# Edits to a nanobody at the arginine-edged site of flavin reductase

The most distinctive residue at this site is an arginine on the target, which offers a positive charge on a surface otherwise rich in leucine, threonine and proline. The target is flavin reductase from Methylobacterium sp. BTF04, possibly one domain of it, and the binder is a nanobody. All structures and binding effects described here were computed from models, and none was measured.

Target sequence: MVTPAELRKACAAFGTGVTVVTTREADRDYGMTVNAFLSLSLDPPLIGICIGLRARMLTRIQATGRFAVSVLSDDMADLAWHFAGRGSGATVPAFDDVAGLPIVRGAQAHFVTRLHATIPVGDHLLFVGAVETASRTADNRPLMFHNAAFGALIAPDAKEGAAPLRAVG

Starting binder sequence: QVQLVESGGGLVQAGGSLRLSCAASGFTSPILVMYWYRQAPGKEREWVAAIVVISGIIEYADSVKGRFTISRDNAKNTVYLQMNSLKPEDTAVYYCYVISLRGYWGQGTQVTVSA

Predicted starting complex, target first:
Amino acid sequence: MVTPAELRKACAAFGTGVTVVTTREADRDYGMTVNAFLSLSLDPPLIGICIGLRARMLTRIQATGRFAVSVLSDDMADLAWHFAGRGSGATVPAFDDVAGLPIVRGAQAHFVTRLHATIPVGDHLLFVGAVETASRTADNRPLMFHNAAFGALIAPDAKEGAAPLRAVG
Amino acid sequence: QVQLVESGGGLVQAGGSLRLSCAASGFTSPILVMYWYRQAPGKEREWVAAIVVISGIIEYADSVKGRFTISRDNAKNTVYLQMNSLKPEDTAVYYCYVISLRGYWGQGTQVTVSA
């Protein structure tokens, strides 16, 4: 039987991008840093995020029925810490309004969704979002998360015929 | 019509016990998670306990672990919160919160713990 510590250690080897998940309720913006992001379906267009049962964002998404995802660039580690609840207090988030939801200004990409399904997965909920708007808005380097630390991608020069790696959950 | 009916609140002296219940009815989609939250005067609503219906996974806030027990009755779609060793800082309005396709709040029941 694998322990939570063993599982966490193994999962930490899998490098991911970093997102900030947002919603807006009664003119207040809520955000949470998430690296458990999945591209799920192209037709219909679906993405997923996994959120722990204790997260405050959980009740906000359920109340609004909508969430947005901003894909962070490598100069945004302080913002990622801020929305993970470990910020220095000096971070001042800047958002753009896209389809009524806050999107991190300068994010590489964003998705605006309406909640399509909620699926319990152990001690988390998988929220499936039906994507209403998606855009690649900057060509910055991604913020990376690996071994419980934020880092930067060092991408090799593109080779002839090479395709970018796909994010697979 | 979705309905969440809380009961069992009241006034109790420190060290005492109360049992809250929340009866859920009118849901057309499966109930996935049942919660208790609480809100003390002047404070934000905070998470107390959760039970995942299918898996039976239970989580508690650190401040109540060992004193409170969440449970449910599958046949009645009812979630309970047994509160033991109550302290004045447990004084709050306690809310049932139920997740199905969306999340639904009960109206709350007052718990007052006197010194």

Residues are numbered sequentially along each chain, not by an antibody scheme.

In the starting model, binder Glu59 formed a salt bridge with the distinctive arginine, target Arg54, but also lay near target Asp123, which has the same charge. Binder Leu32 touched target Thr118 and Pro120, while Val33 and Val52 met target Leu53. Binder Tyr35 hydrogen-bonded through its side chain to the backbone of Leu53 and also touched Leu58. Tyr37, Tyr97 and Trp105 of the binder lay against target Thr59. Each design below was compared with the parent sequence, the best one at that point.

## L32K, I99Y and R102M

This design carried three edits. In the parent sequence, CDR1 residue Leu32 touched target Thr118 and Pro120, CDR3 residue Ile99 touched Leu58 and Gln62, and Arg102, also in CDR3, only grazed the target around Gln62 and Leu115.

Introducing the three together was predicted to lower binding strongly, so the parent sequence stood. The model gave no reliable placement for the variant, so its contacts cannot be read. Placing a charged lysine where leucine had met an uncharged surface is a plausible cost, but the edits were not separated.

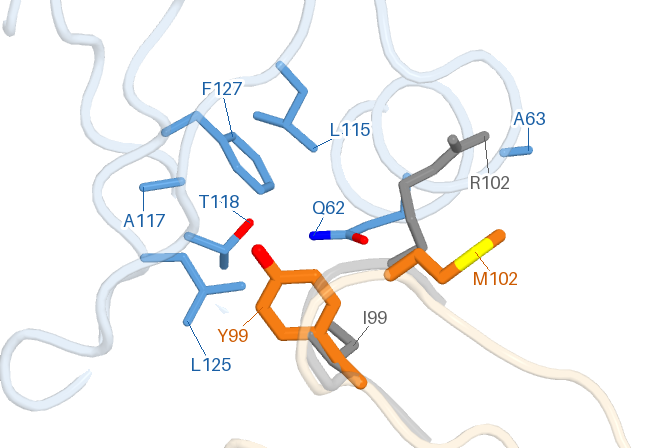
I99Y and R102M laid onto the earlier design's pose, near target Gln62, Leu115, Thr118 and Leu125, with old side chains gray, new ones orange and target residues blue. Each close-up shows one of several predicted models, with close polar atoms joined by dashes; the text counts only contacts that most of the models share.

## G103L

Gly103, in CDR3, had no side chain to offer, but its backbone hydrogen-bonded to target Gln62. This edit put a leucine there.

The effect of G103L on the target was a probable impairment, and a large one; the edit was not kept. Again no trustworthy pose emerged. The likely reason is size: leucine's bulk may not fit where the backbone sat close to the target.

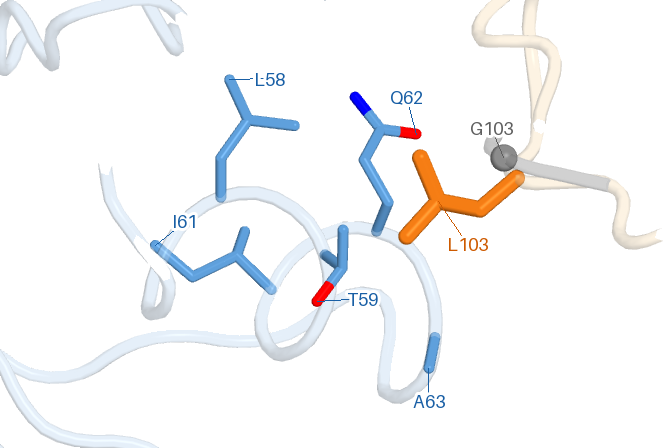
G103L laid onto the earlier design's pose, near target Leu58, Thr59, Gln62 and Ala63.

## S100T

Ser100, in CDR3, made no lasting contact with the target. The edit to threonine added one methyl group.

With S100T taken on, the binder's engagement with the target was likely preserved, and the parent sequence was retained. Thr100 made only slight contact with target Gln62 and Thr118. Nearby, binder Leu101 gained a backbone hydrogen bond to Gln62 and contacts with Leu115 and Ala117, while Ile99 lost Leu58. These changes may have offset one another.

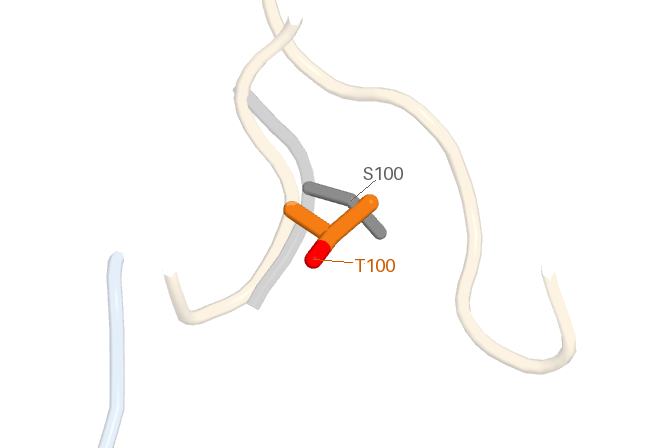
S100T in CDR3, where no target residue is close enough to be drawn.

## I57F

Ile57, in CDR2, rested against target Gly122. The edit exchanged this branched aliphatic side chain for a larger aromatic one.

Assessed computationally, the binder with I57F outperformed the parent sequence in predicted binding, and Phe57 was carried forward. Phe57 touched target Leu53 and Asp123 instead of Gly122. Val33 and Val52 of the binder gave up their contacts with Leu53, and Glu59 was no longer close to Asp123 while gaining packing against Arg54. The larger apolar ring probably helped by covering Leu53.

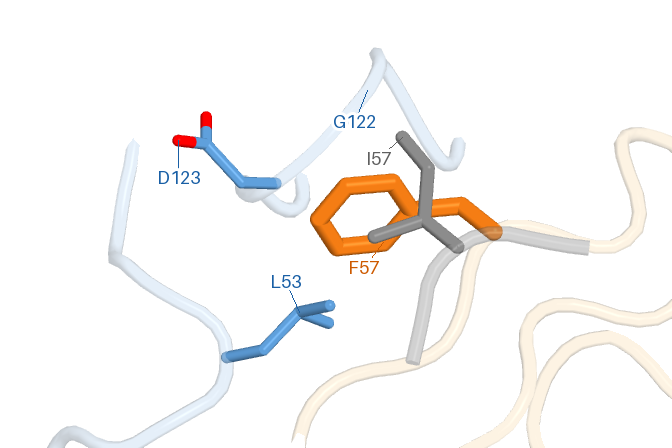
I57F near target Leu53, Gly122 and Asp123.

## S29E, F57I and R102G

Three edits came together here. CDR1 residue Ser29 had no steady target contact, Phe57 lay against target Leu53 and Asp123, and the side chain of Arg102 hydrogen-bonded to the backbone of Gln62 and Ala63.

What the set produced was much weaker predicted binding, and none of it was adopted. Glu29 still found no steady partner, Ile57 returned to Gly122, and Gly102 scarcely met Gln62. Glu59 again came near the like-charged Asp123. F57I reversed the edit that had just helped, which probably explains part of the loss; the shares of S29E and R102G remain unresolved.

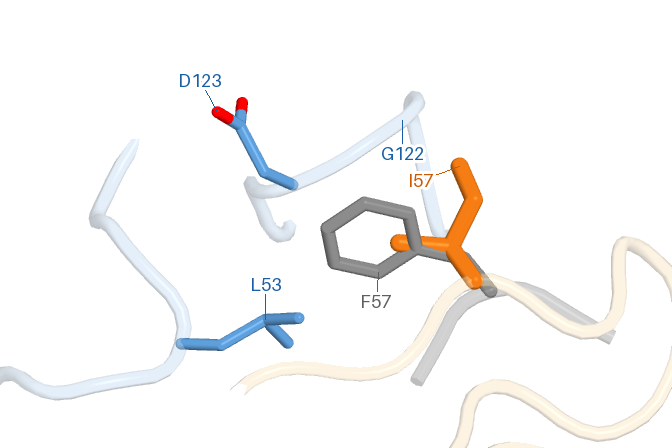
F57I near target Leu53, Gly122 and Asp123.

## R102Y

This edit replaced Arg102, whose side chain hydrogen-bonded to the backbone of target Gln62 and Ala63, with tyrosine.

Introducing R102Y was predicted to lower binding, so arginine stayed in the parent sequence. Tyr102 lay against target Gly65 and Leu115, and neighboring Leu101 gained contacts with Leu115 and Ala117. More apolar contact therefore did not bring better predicted binding. A bulky, rigid ring may suit this position less well than arginine's flexible chain.

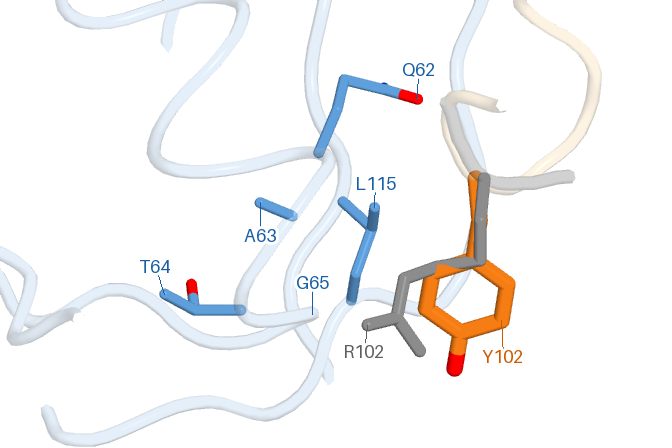
R102Y near target Gln62, Ala63, Gly65 and Leu115.

## F57S

Phe57 held its contacts with target Leu53 and Asp123. The edit cut the ring back to serine's small, polar side chain.

The effect of F57S on the target was a probable impairment, again a large one, and Phe57 was retained. Ser57 kept no steady contact. Elsewhere, Ile99 regained Leu58, but Glu59 lost its packing against Arg54 and moved near Asp123. Serine was probably too small and polar to replace the lost apolar surface.

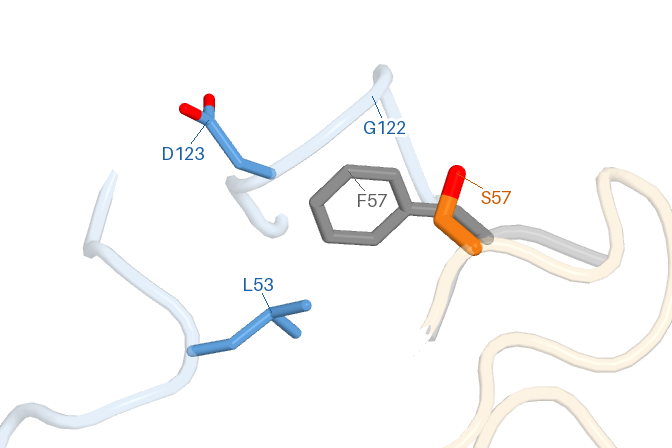
F57S near target Leu53, Gly122 and Asp123.

## L32Y

Leu32 was in contact with target Thr118 and Pro120. This edit offered a larger aromatic side chain with a hydroxyl group.

Once the binder took on L32Y, its engagement with the target was likely to be severely impaired, and leucine was kept. The model did not settle on a dependable pose, so no new contacts can be described. Tyrosine's extra size is a reasonable suspect.

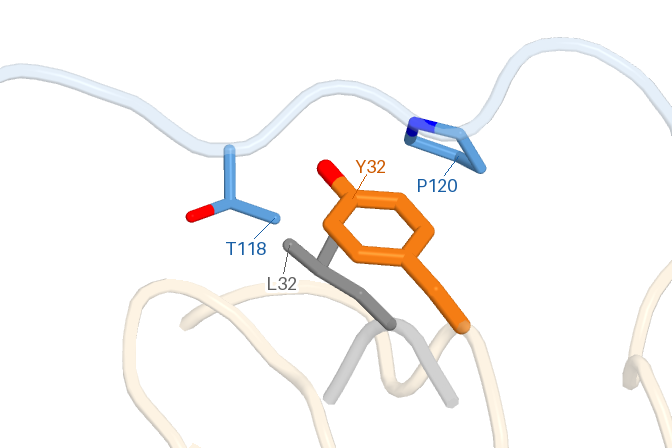
L32Y near target Thr118 and Pro120.

## R102E

Arg102 was changed again, this time to glutamate, which reversed its charge. The arginine side chain had been hydrogen-bonded to the backbone of target Gln62 and Ala63.

Assessed against the parent sequence, the binder with R102E underperformed in predicted binding, and the edit was dropped. Glu102 kept only a faint contact with Gln62. The negative charge may be unwelcome here, although the model showed no specific charged partner to confirm that.

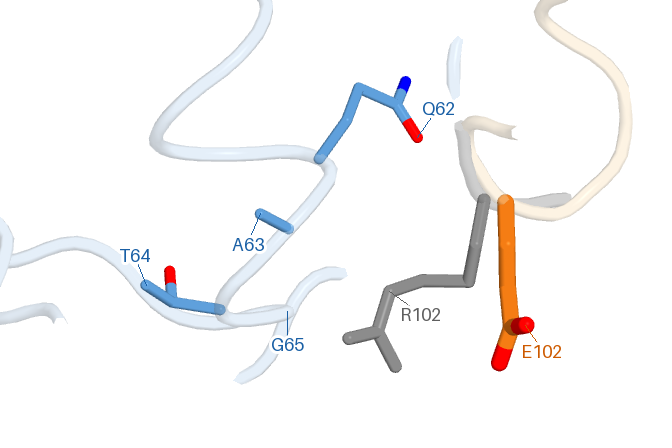
R102E near target Gln62, Ala63, Thr64 and Gly65.

## Y35M

Tyr35, in CDR1, hydrogen-bonded through its side chain to the backbone of target Leu53. The edit gave up that polar link for methionine's flexible, mostly apolar chain.

What Y35M produced was tighter predicted binding, and Met35 joined Phe57 in the parent sequence. Met35 lay against target Leu53 and Leu58, and Val33 gained contact with Pro120. Glu59, less favorably, lost packing against Arg54 and came near Asp123. An apolar side chain probably suited the two leucines well enough to outweigh the lost hydrogen bond.

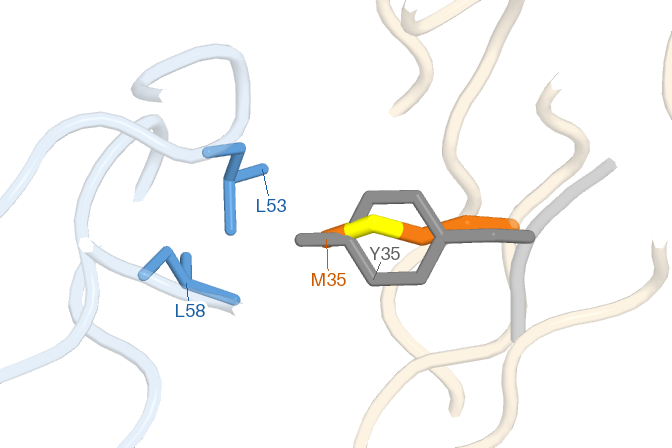
Y35M near target Leu53 and Leu58.

## F57T

In the parent sequence now carrying Met35, Phe57 touched target Leu53, Gly122 and Asp123. The edit replaced it with threonine.

Introducing F57T was predicted to leave binding to the target about intact, and Phe57 was kept. Thr57 retained only Gly122. Glu59 gained contact with Asp123, while Val33 lost Pro120 and Ile99 lost Gln62. Threonine's methyl group may have preserved enough apolar contact, where serine, tested before Met35 was present, had kept none.

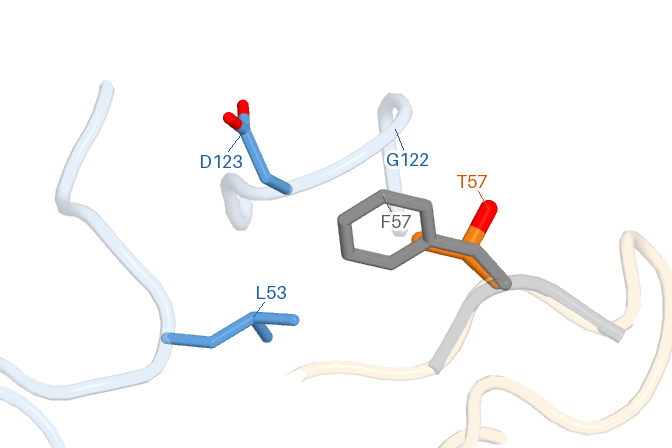
F57T near target Leu53, Gly122 and Asp123.

## L32M, V33L and I99M

This design combined three swaps among apolar side chains. Leu32 had touched target Thr118 and Pro120, Val33 had touched Pro120, and Ile99 had touched Gln62 and Leu125.

The effect of the trio on the target was a probable impairment, so none was adopted. Met32 kept Pro120 but lost Thr118, Leu33 moved to Leu53, and Met99 added Thr118 to its earlier partners. Met35 lost its contact with Leu53. The changed shapes may have disturbed the fit around that leucine, but the combination does not show which edit was responsible.

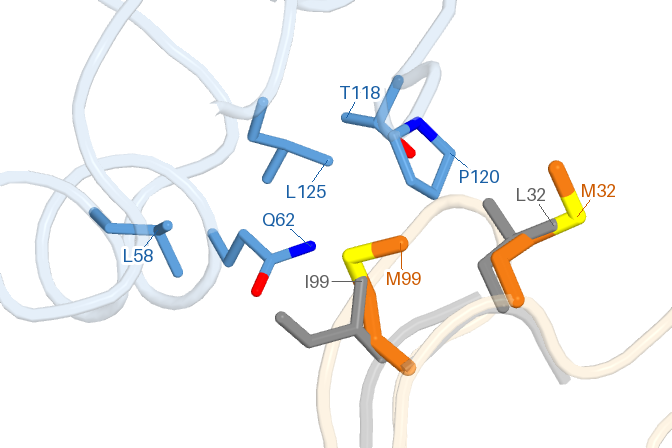
I99M and L32M near target Leu58, Gln62, Thr118, Pro120 and Leu125.

## L32I

Leu32, with its contacts to target Thr118 and Pro120, was changed to isoleucine, a side chain of the same composition but different branching.

With L32I in place, the binder's engagement with the target was likely preserved, and the parent sequence kept leucine. Ile32 met the same two target residues, although Val33 lost Pro120 and Ile99 lost Gln62. The close match in size and apolar character probably explains the tolerance.

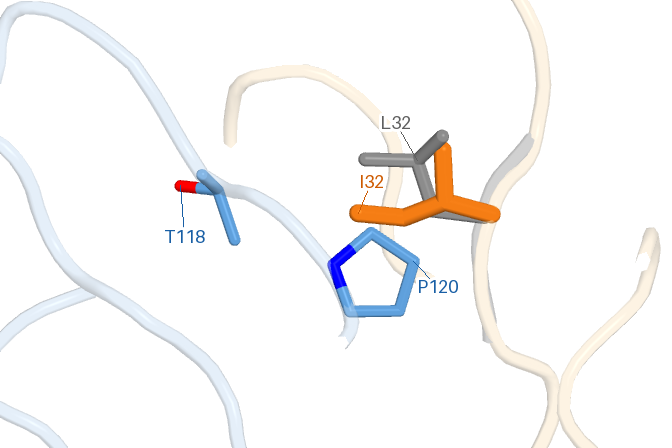
L32I near target Thr118 and Pro120.

## R102S

Arg102 hydrogen-bonded through its side chain to the backbone of target Gln62 and Ala63, and also touched Gly65. Serine is much shorter and uncharged.

Assessed alongside the parent sequence, the binder with R102S performed about the same in predicted binding, and arginine remained. Ser102 made only marginal contact with Gln62. The arginine's hydrogen bond therefore seems not to have been essential in this background, perhaps because a small neutral side chain causes little disturbance.

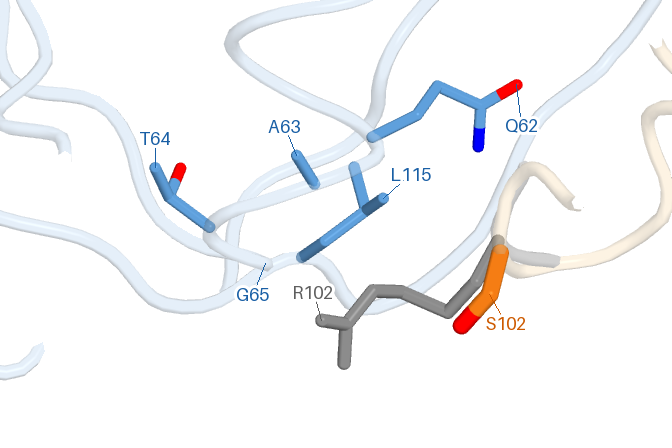
R102S near target Gln62, Ala63, Gly65 and Leu115.

## V52M, L101K and G103S

Three edits were made together. Val52, in CDR2, touched target Pro120. Leu101 hydrogen-bonded through its backbone to Gln62 and Thr118 and lay against Leu115 and Ala117. Gly103 hydrogen-bonded through its backbone to Gln62.

What the three produced was tighter predicted binding, and all were carried forward. Met52 reached target Leu53, Pro120, Asp123, His124 and Leu125. Lys101 kept no steady contact, while Ser103 rested against Gln62. Binder Ala50 gained Leu53, and Glu59 moved away from Asp123. Methionine's longer apolar chain is a plausible contributor, but the gain cannot be assigned to any single edit.

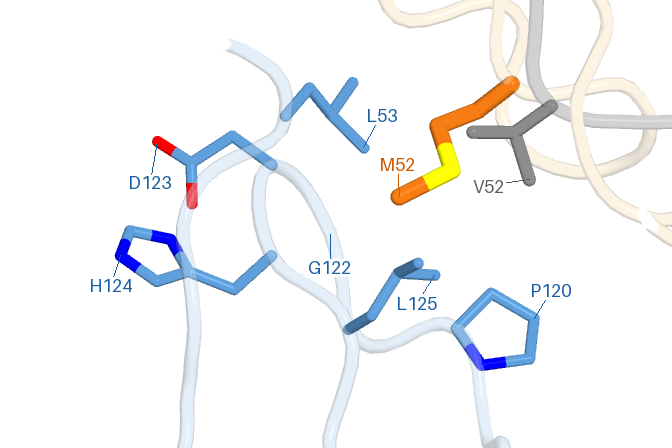
V52M near target Leu53, Pro120, Asp123, His124 and Leu125.

## Y97G

Tyr97, in CDR3, lay against target Thr59. The edit removed its entire side chain.

Introducing Y97G was predicted to lower binding strongly, and the parent sequence was left unchanged. Gly97 had no steady target contact. Met35 shifted from Leu53 and Leu58 to Thr59, and Met52 lost Asp123. Binder Asp62 gained a salt bridge with Arg54, but this evidently did not compensate. Loss of the large aromatic side chain is the likeliest cause.

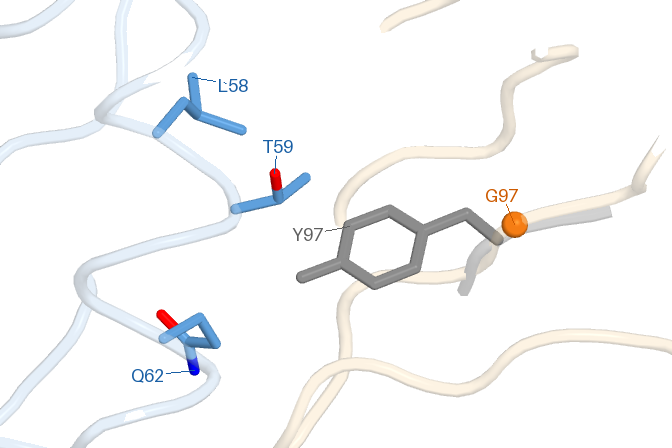
Y97G near target Leu58, Thr59 and Gln62.

## The resulting binder

The best design overall carried I57F, Y35M, V52M, L101K and G103S, and its predicted binding was far better than that of the starting sequence.

Final binder sequence: QVQLVESGGGLVQAGGSLRLSCAASGFTSPILVMMWYRQAPGKEREWVAAIMVISGFIEYADSVKGRFTISRDNAKNTVYLQMNSLKPEDTAVYYCYVISKRSYWGQGTQVTVSA

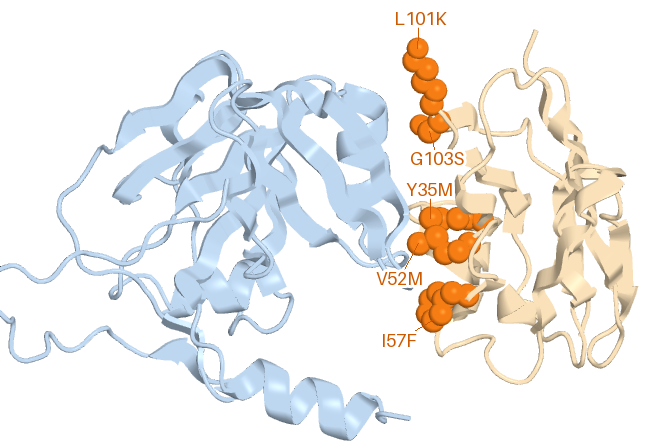
The whole final complex, with the target pale blue, the binder pale orange, and side chains that differ from the start shown as orange spheres.

## What this target wants from a binder

The predictions favor an apolar center facing target Leu53, Leu58 and Pro120. At binder position 35, methionine was preferred to tyrosine. At 52, methionine made broad contacts, though its benefit was never isolated. At 57, phenylalanine improved on isoleucine; threonine was tolerated once Met35 was present, whereas serine fared badly before that.

Position 32 appears to need a compact aliphatic residue: leucine and isoleucine were about equal, while tyrosine was strongly disfavored. Lysine and methionine appeared there only in losing combinations, so their own effects are uncertain.

In CDR3, the predictions favor keeping an aromatic residue at 97, although only glycine was tried against it. Position 103 seems to want a small residue: leucine was strongly disfavored, and serine was accepted within a winning combination. At 102, arginine or serine is the safer choice, and tyrosine or glutamate is best avoided.

At the charged edge, Glu59 paired with target Arg54 in both the starting and final models. Keeping it is sensible, though it was never tested by substitution, and it is best held clear of target Asp123.